Client: The target is an AlpA family transcriptional regulator from Acinetobacter: MISNTAFDIVVNGIVLKPLRLKKKEVCDYLEFSVEQLRKVSMNDESFPRPIKTGSTRQSGVYYDFNEITVWKEKNYGK

My starting antibody Fv is: VH: QVQLVQSGAEVKKPGSSVKVSCKASGGALKFYFFGWVRQAPGQGLEWMGVIFPLYDLTDYPQRFQGRVTITADESTATAYMELRSLRSDDTAVYYCARVRFGPTYGFAFAYWGQGTLVTVSS VL: DIQMTQSPSSLSASVGDRVTITCRASDMIYNALNWYQHKPGEAPKLLIYSASNHRTGVPSRFSGSGSGTDFTLTINNLQPEDFATYYCQQGQNIEPSFGGGTKVEIK

Modelled complex:
Amino acid sequence: MISNTAFDIVVNGIVLKPLRLKKKEVCDYLEFSVEQLRKVSMNDESFPRPIKTGSTRQSGVYYDFNEITVWKEKNYGK
Amino acid sequence: QVQLVQSGAEVKKPGSSVKVSCKASGGALKFYFFGWVRQAPGQGLEWMGVIFPLYDLTDYPQRFQGRVTITADESTATAYMELRSLRSDDTAVYYCARVRFGPTYGFAFAYWGQGTLVTVSS
Amino acid sequence: DIQMTQSPSSLSASVGDRVTITCRASDMIYNALNWYQHKPGEAPKLLIYSASNHRTGVPSRFSGSGSGTDFTLTINNLQPEDFATYYCQQGQNIEPSFGGGTKVEIK
Repeated sequence: MISNTAFDIVVNGIVLKPLRLKKKEVCDYLEFSVEQLRKVSMNDESFPRPIKTGSTRQSGVYYDFNEITVWKEKNYGK
Repeated sequence: QVQLVQSGAEVKKPGSSVKVSCKASGGALKFYFFGWVRQAPGQGLEWMGVIFPLYDLTDYPQRFQGRVTITADESTATAYMELRSLRSDDTAVYYCARVRFGPTYGFAFAYWGQGTLVTVSS
Repeated sequence: DIQMTQSPSSLSASVGDRVTITCRASDMIYNALNWYQHKPGEAPKLLIYSASNHRTGVPSRFSGSGSGTDFTLTINNLQPEDFATYYCQQGQNIEPSFGGGTKVEIK
């Protein structure tokens, strides 16, 4: 099953839990600086939106690994 | 792009073990599948297993289950494949490969190491 | 396990020829079929992914087609550097398997 924004990793019929990447991990995965991540987040409407785990400014901000992977393939996958 | 550099050729006796290394020039391993594929003389390509460090996942074909172990050391950006209880028909060139996996690629061996010849003889 | 049946096992061709290699999966793999070129002394090289998509840098004379269980690699205008062994590989999940290979030899 393919979506426009994400895919699941399935092993022996079992869907693996969605993995969340912290901002630093997204930078490491995309080989971006923090500033490059900030720019693409602001300027590219197709870039995945982060998920905040709470309502405070100290709450963690995470990205979905599968969404980042789909975006990476579309933009850097050839 | 990523370069995968493997350890050098080895000559082994039957019953021993071999551990082949695969160093990734791009740094981090944890976001990628790494697979191992071998080719025995006169034979085709044969998949031996895969590791995905982010999910702490390894998987092997049943004929290698119990004989092969694939590991990764994130601090050195190096994956390893160990094959135990070697037999003469384990003589082959062993390749590591970084896999692209997703809706666009399926499971594809996109980047390959240079190969490591392992010879098993008495 | 999904078995891949590749044919022919070898073929002879001349520079300039059009050659066709086929691959059949024992179970549905939709479009999850990859093609590799392998020359002696070198690592395999991914040419075509997801049945028909070119890897960057692959000449346009290589084309892949098919879906479901039946797939074809076509090399148009065969060049001297194209003499190699070609493998299909199903990538439907994390347990891939390869076809037996097709050795393309100079006639």

How does it sit?

Consultant: It has no reliably predicted placement on the target. Every structure and binding effect here is computed, not measured. Numbering runs sequentially along each chain; binder residues carry VH or VL, and all others are the target's.

Client: What does VH p.Leu54Thr do in the first round?

Consultant: It is predicted to weaken binding. This CDR-H2 replacement trades a hydrophobic side chain for a smaller, polar one, but neither version docks convincingly, so contacts offer no explanation.

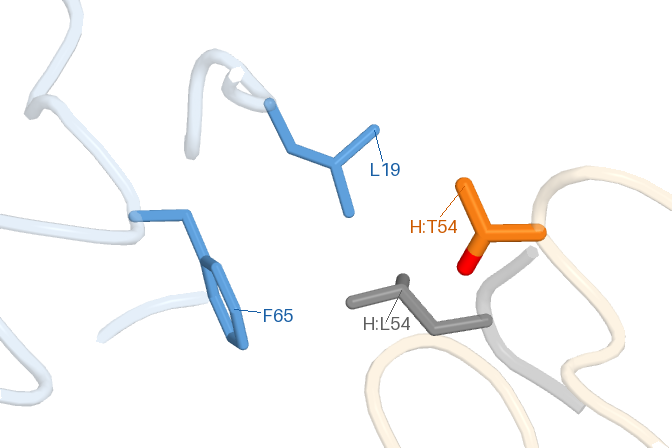
VH p.Leu54Thr near Leu19 and Phe65, with the old side chain gray, the new one orange and target residues blue. Here and below, any dashes link polar atoms that lie close in one sampled model; only those that persist from model to model count as bonds in the text.

Client: And that replacement together with VH p.Phe31Tyr and p.Tyr55Met?

Consultant: Predicted binding is again weaker than the start's. CDR-H1 gains a hydroxyl and CDR-H2 loses a ring, with the pose still unresolved.

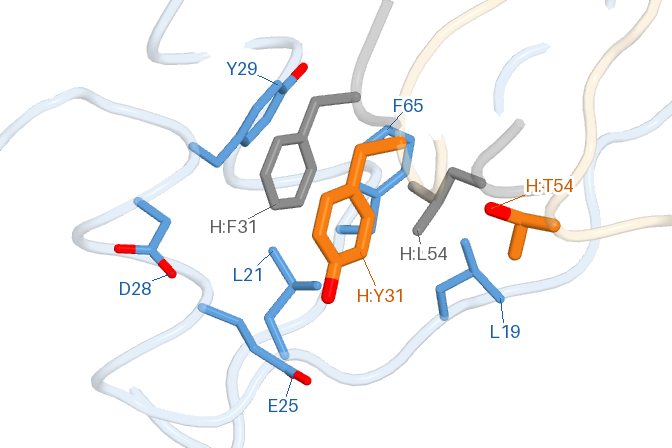
VH p.Phe31Tyr and p.Leu54Thr near Leu19, Tyr29 and Phe65.

Client: What about VH p.Lys30Arg, p.Tyr55Asn and p.Pro103Ser?

Consultant: That set is expected to weaken binding. It alters all three VH loops without yielding interpretable contacts. The start remains the template, the best design so far.

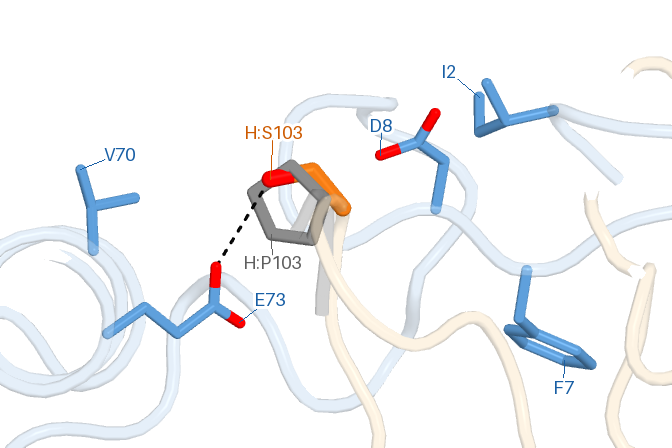
VH p.Pro103Ser near Phe7, Val70 and Glu73.

Client: Next come VH p.Leu54Ile and p.Gly102Leu, with VL p.Asn93Lys.

Consultant: Together they are predicted to strengthen binding, and all enter the template. A defined pose emerges: VH Ile54 rests against Leu19 and Phe65, while VH Leu102 in CDR-H3 meets the helix bearing Val70 and Glu73. VL Lys93 in CDR-L3 finds no consistent partner. Hydrophobic packing plausibly anchors the loops, though no single replacement can take the credit.

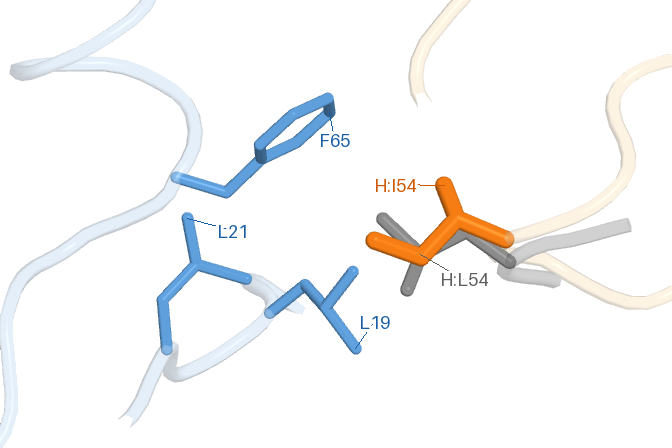
VH p.Leu54Ile near Leu19, Leu21 and Phe65.

Client: How do VH p.Tyr32Asn, p.Tyr55Lys and p.Tyr111Leu fare?

Consultant: They are predicted to weaken binding greatly, and the pose dissolves. In the template, VH Tyr32 lies against Tyr29 and hydrogen-bonds to Lys72, while VH Tyr55 covers Leu16, Leu19 and Phe65. A short amide and a charged chain probably replace those rings poorly. VH Tyr111 has no regular contact to lose.

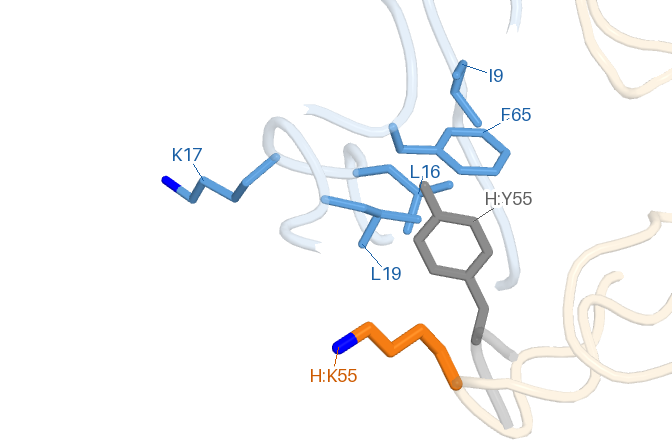
VH p.Tyr55Lys near Leu16, Leu19 and Phe65.

Client: And VH p.Phe31Met, p.Leu57Val and p.Asp59Met?

Consultant: Modelled binding falls sharply, leaving no dependable placement. The template's VH Phe31 contacts Asp28, Tyr29 and Phe65; in CDR-H2, VH Leu57 touches Val11 and VH Asp59 hydrogen-bonds to Asn12. Losing the ring, the reach or the polar partner could each matter.

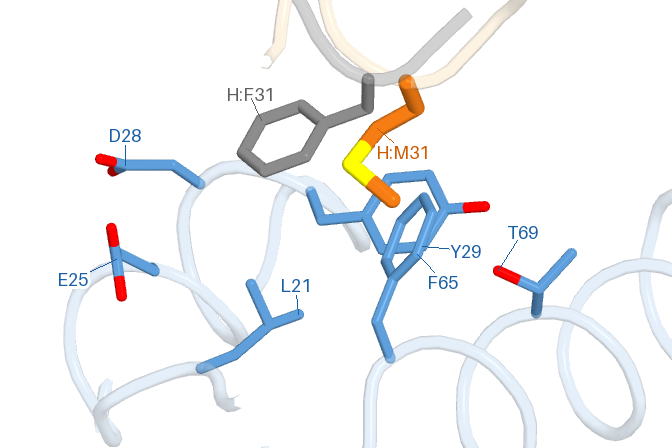
VH p.Phe31Met, laid onto the template's pose, near Asp28, Tyr29 and Phe65.

Client: What happens with VH p.Ile54Leu, p.Leu57Asp and p.Tyr111Phe?

Consultant: The prediction is much weaker binding, with docking uncertain. The first reverses the replacement beside Leu19 and Phe65, and the second puts a charge where leucine meets Val11. A carboxylate likely suits that nonpolar spot badly, but this round cannot isolate it.

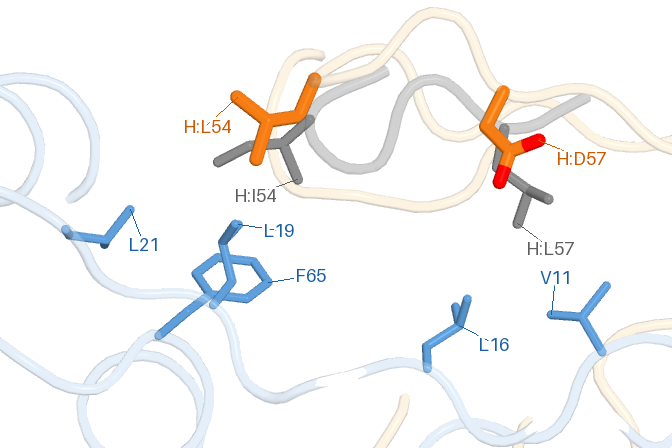
VH p.Leu57Asp and p.Ile54Leu, laid onto the template's pose, near Val11, Leu19 and Phe65.

Client: What about VL p.Ile94His alone?

Consultant: It is predicted to weaken binding. Isoleucine in this CDR-L3 position leans on Val11, whereas histidine meets Asn12. The pose shifts and VH Phe31 picks up Leu21, but the new contacts apparently fail to repay the lost one.

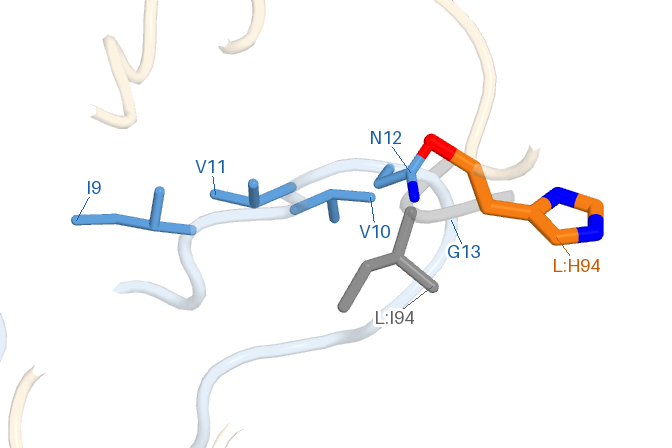
VL p.Ile94His near Val11, Asn12 and Gly13.

Client: And VH p.Leu102Met?

Consultant: Expected binding drops. Leucine fits against Val70 and Glu73; with methionine the pose becomes unreliable. Both are hydrophobic, so leucine's branched, less flexible shape may be what counts.

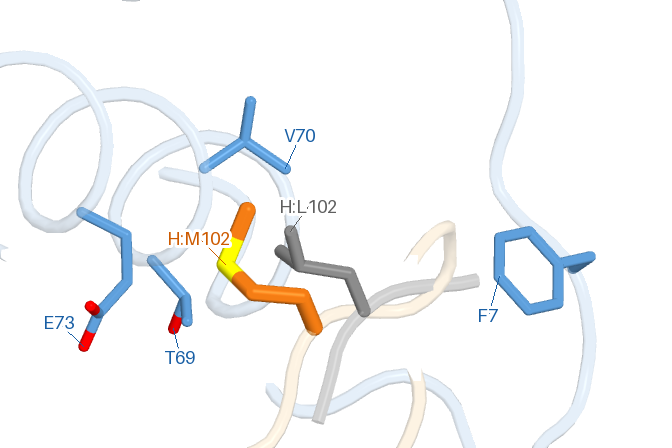
VH p.Leu102Met near Thr69, Val70 and Glu73.

Client: How about VH p.Phe31Trp, p.Phe52Leu and p.Tyr55Trp?

Consultant: This combination is predicted to weaken binding, and no clear pose survives. All three original rings touch Phe65. Enlarging two and replacing the CDR-H2 phenylalanine with leucine may disturb their shared fit.

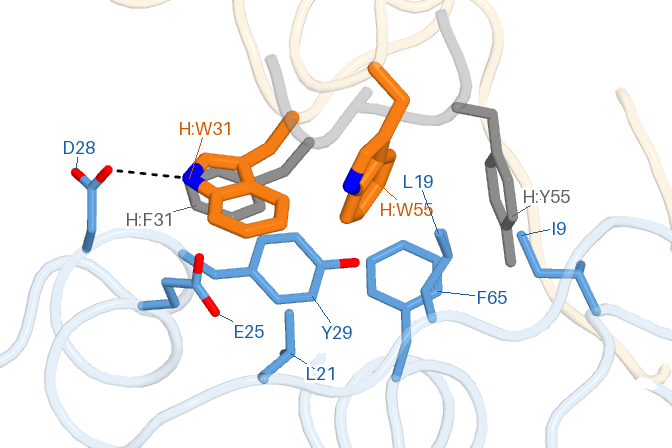
VH p.Phe31Trp and p.Tyr55Trp near Leu19, Tyr29 and Phe65.

Client: What of VH p.Gly26Arg, p.Phe31Val and p.Pro103Phe?

Consultant: A large loss of binding is predicted, along with loss of the pose. In the template, VH Gly26 in CDR-H1 only grazes Glu31, and VH Pro103 rests on Phe7. Both gain bulk while VH position 31 gives up its ring against Tyr29 and Phe65, so the cause stays ambiguous.

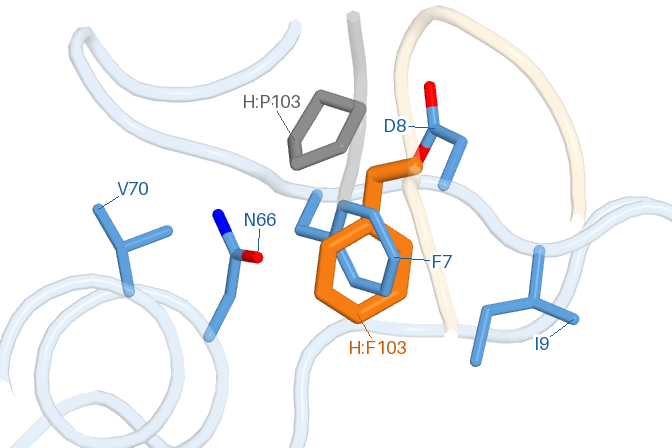
VH p.Pro103Phe, laid onto the template's pose, near Phe7, Ile9 and Val70.

Client: And VH p.Pro103Ile by itself?

Consultant: That is predicted to strengthen binding and joins the template. Proline's contact with Phe7 gives way to isoleucine against Thr69 and Val70. As the pose shifts, the backbone at VH positions 102, 103 and 104 hydrogen-bonds to Glu73, and VH Phe101 settles against it. This seems to outweigh losing Glu73's salt bridge with VH Arg100 and its packing with VH Leu102. Unlike proline, isoleucine has a backbone NH to donate; serine and phenylalanine do too, but they appear only in combinations on earlier templates.

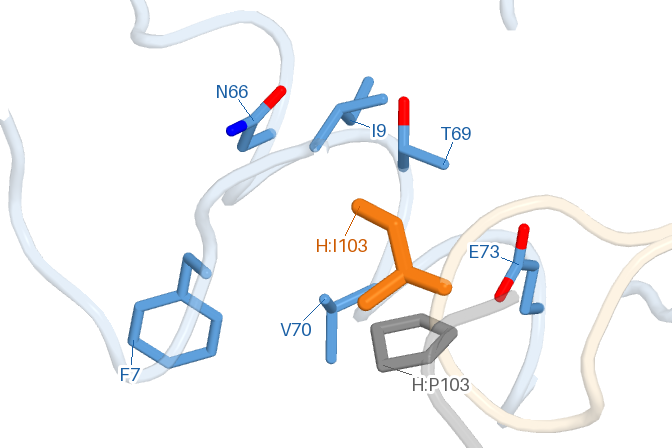
VH p.Pro103Ile, with the old binder laid onto the new pose, near Thr69, Val70 and Glu73.

Client: What does VH p.Phe31Gln do?

Consultant: It weakens predicted binding severely. Phenylalanine now spans Glu25, Asp28, Tyr29 and Phe65, and with glutamine the binder has no settled position. This lone replacement suggests that a flexible amide cannot match the ring's fit against the aromatic pair.

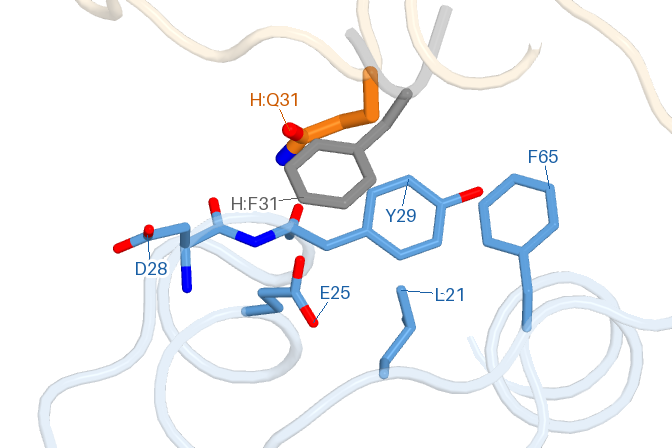
VH p.Phe31Gln, laid onto the template's pose, near Glu25, Asp28, Tyr29 and Phe65.

Client: And VH p.Phe101Met with VL p.Lys93Ser and p.Ile94Arg?

Consultant: Stronger binding is predicted, so all three enter the template. VH Met101 keeps phenylalanine's contacts with Glu73 and Gly77. VL Ser93 makes a backbone hydrogen bond to Asn12, where lysine had no partner. VL Arg94 leaves isoleucine's spot on Val11, pairs backbones with Asn12, hydrogen-bonds to the Gly13 backbone and lies along Ile14.

The pose moves too: VH Phe33 reaches Val11 and Ile14, and VH Arg100 bonds to the Lys78 backbone, while VH Ile54 leaves Phe65. Arginine's length and hydrogen bonding may supply what histidine could not, though the gain belongs to the set.

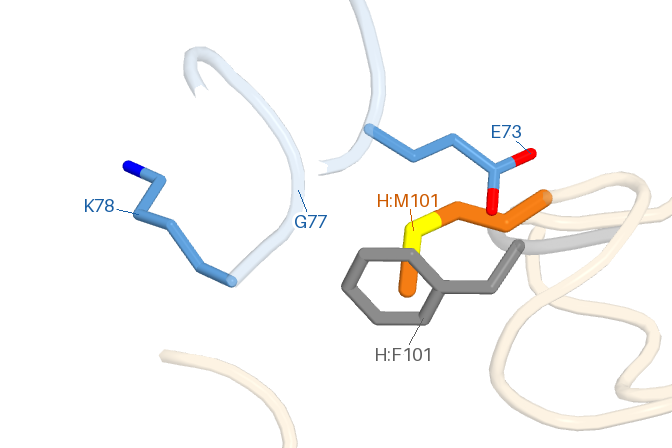
VH p.Phe101Met near Glu73, Gly77 and Lys78.

Client: What about VL p.Gln92Tyr?

Consultant: It is predicted to weaken binding. Glutamine in CDR-L3 brushes Asn12 and Gly13; tyrosine brushes only Asn12. VL Arg94 loses its bond to Gly13 and VH Arg100 its packing on Lys78, so the ring may unsettle other contacts.

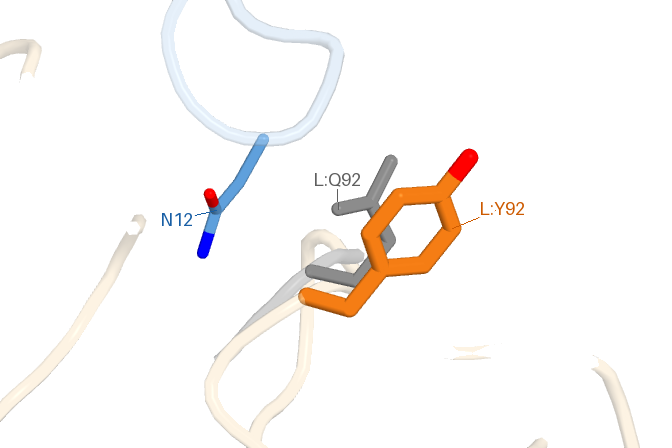
VL p.Gln92Tyr near Asn12.

Client: Which design comes out best?

Consultant: The current template: VH: QVQLVQSGAEVKKPGSSVKVSCKASGGALKFYFFGWVRQAPGQGLEWMGVIFPIYDLTDYPQRFQGRVTITADESTATAYMELRSLRSDDTAVYYCARVRMLITYGFAFAYWGQGTLVTVSS VL: DIQMTQSPSSLSASVGDRVTITCRASDMIYNALNWYQHKPGEAPKLLIYSASNHRTGVPSRFSGSGSGTDFTLTINNLQPEDFATYYCQQGQSREPSFGGGTKVEIK

Relative to the start, it carries VH p.Leu54Ile, p.Phe101Met, p.Gly102Leu and p.Pro103Ile, plus VL p.Asn93Ser and p.Ile94Arg. Its predicted binding is far stronger, with moderate confidence in the interface.

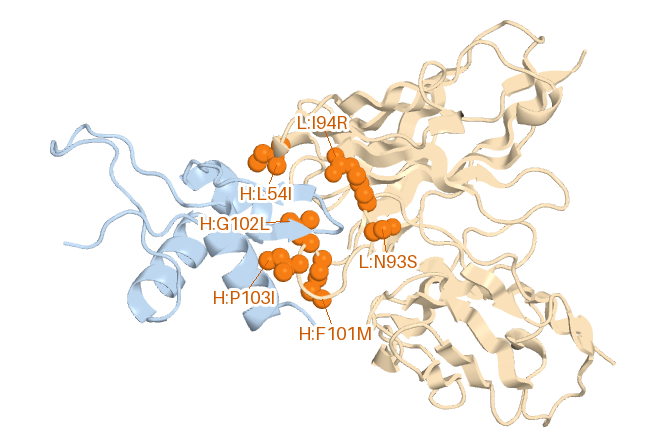
The final complex, target pale blue and binder pale orange, with side chains that differ from the start as orange spheres.

Client: So what does this target want?

Consultant: The predictions favor aromatic and branched hydrophobic side chains over Leu16, Leu19, Tyr29 and Phe65: VH Phe31, Tyr32, Phe52, Ile54 and Tyr55, flanked by a salt bridge from VH Lys30 to Glu25. Along the Thr69 to Glu73 helix, they favor VH Leu102 and Ile103, with backbone available to bond to Glu73. Around Asn12, they favor hydrogen bonds from VL Gly91, Ser93 and Arg94, with VH Phe33, Leu57 and Phe107 covering nearby Val11 and Ile14.

The clearest things to avoid are glutamine at VH 31, methionine at VH 102, proline at VH 103, tyrosine at VL 92 and histidine at VL 94. Charges at VH 55 or 57 also look unfavorable, though that evidence comes only from combined replacements.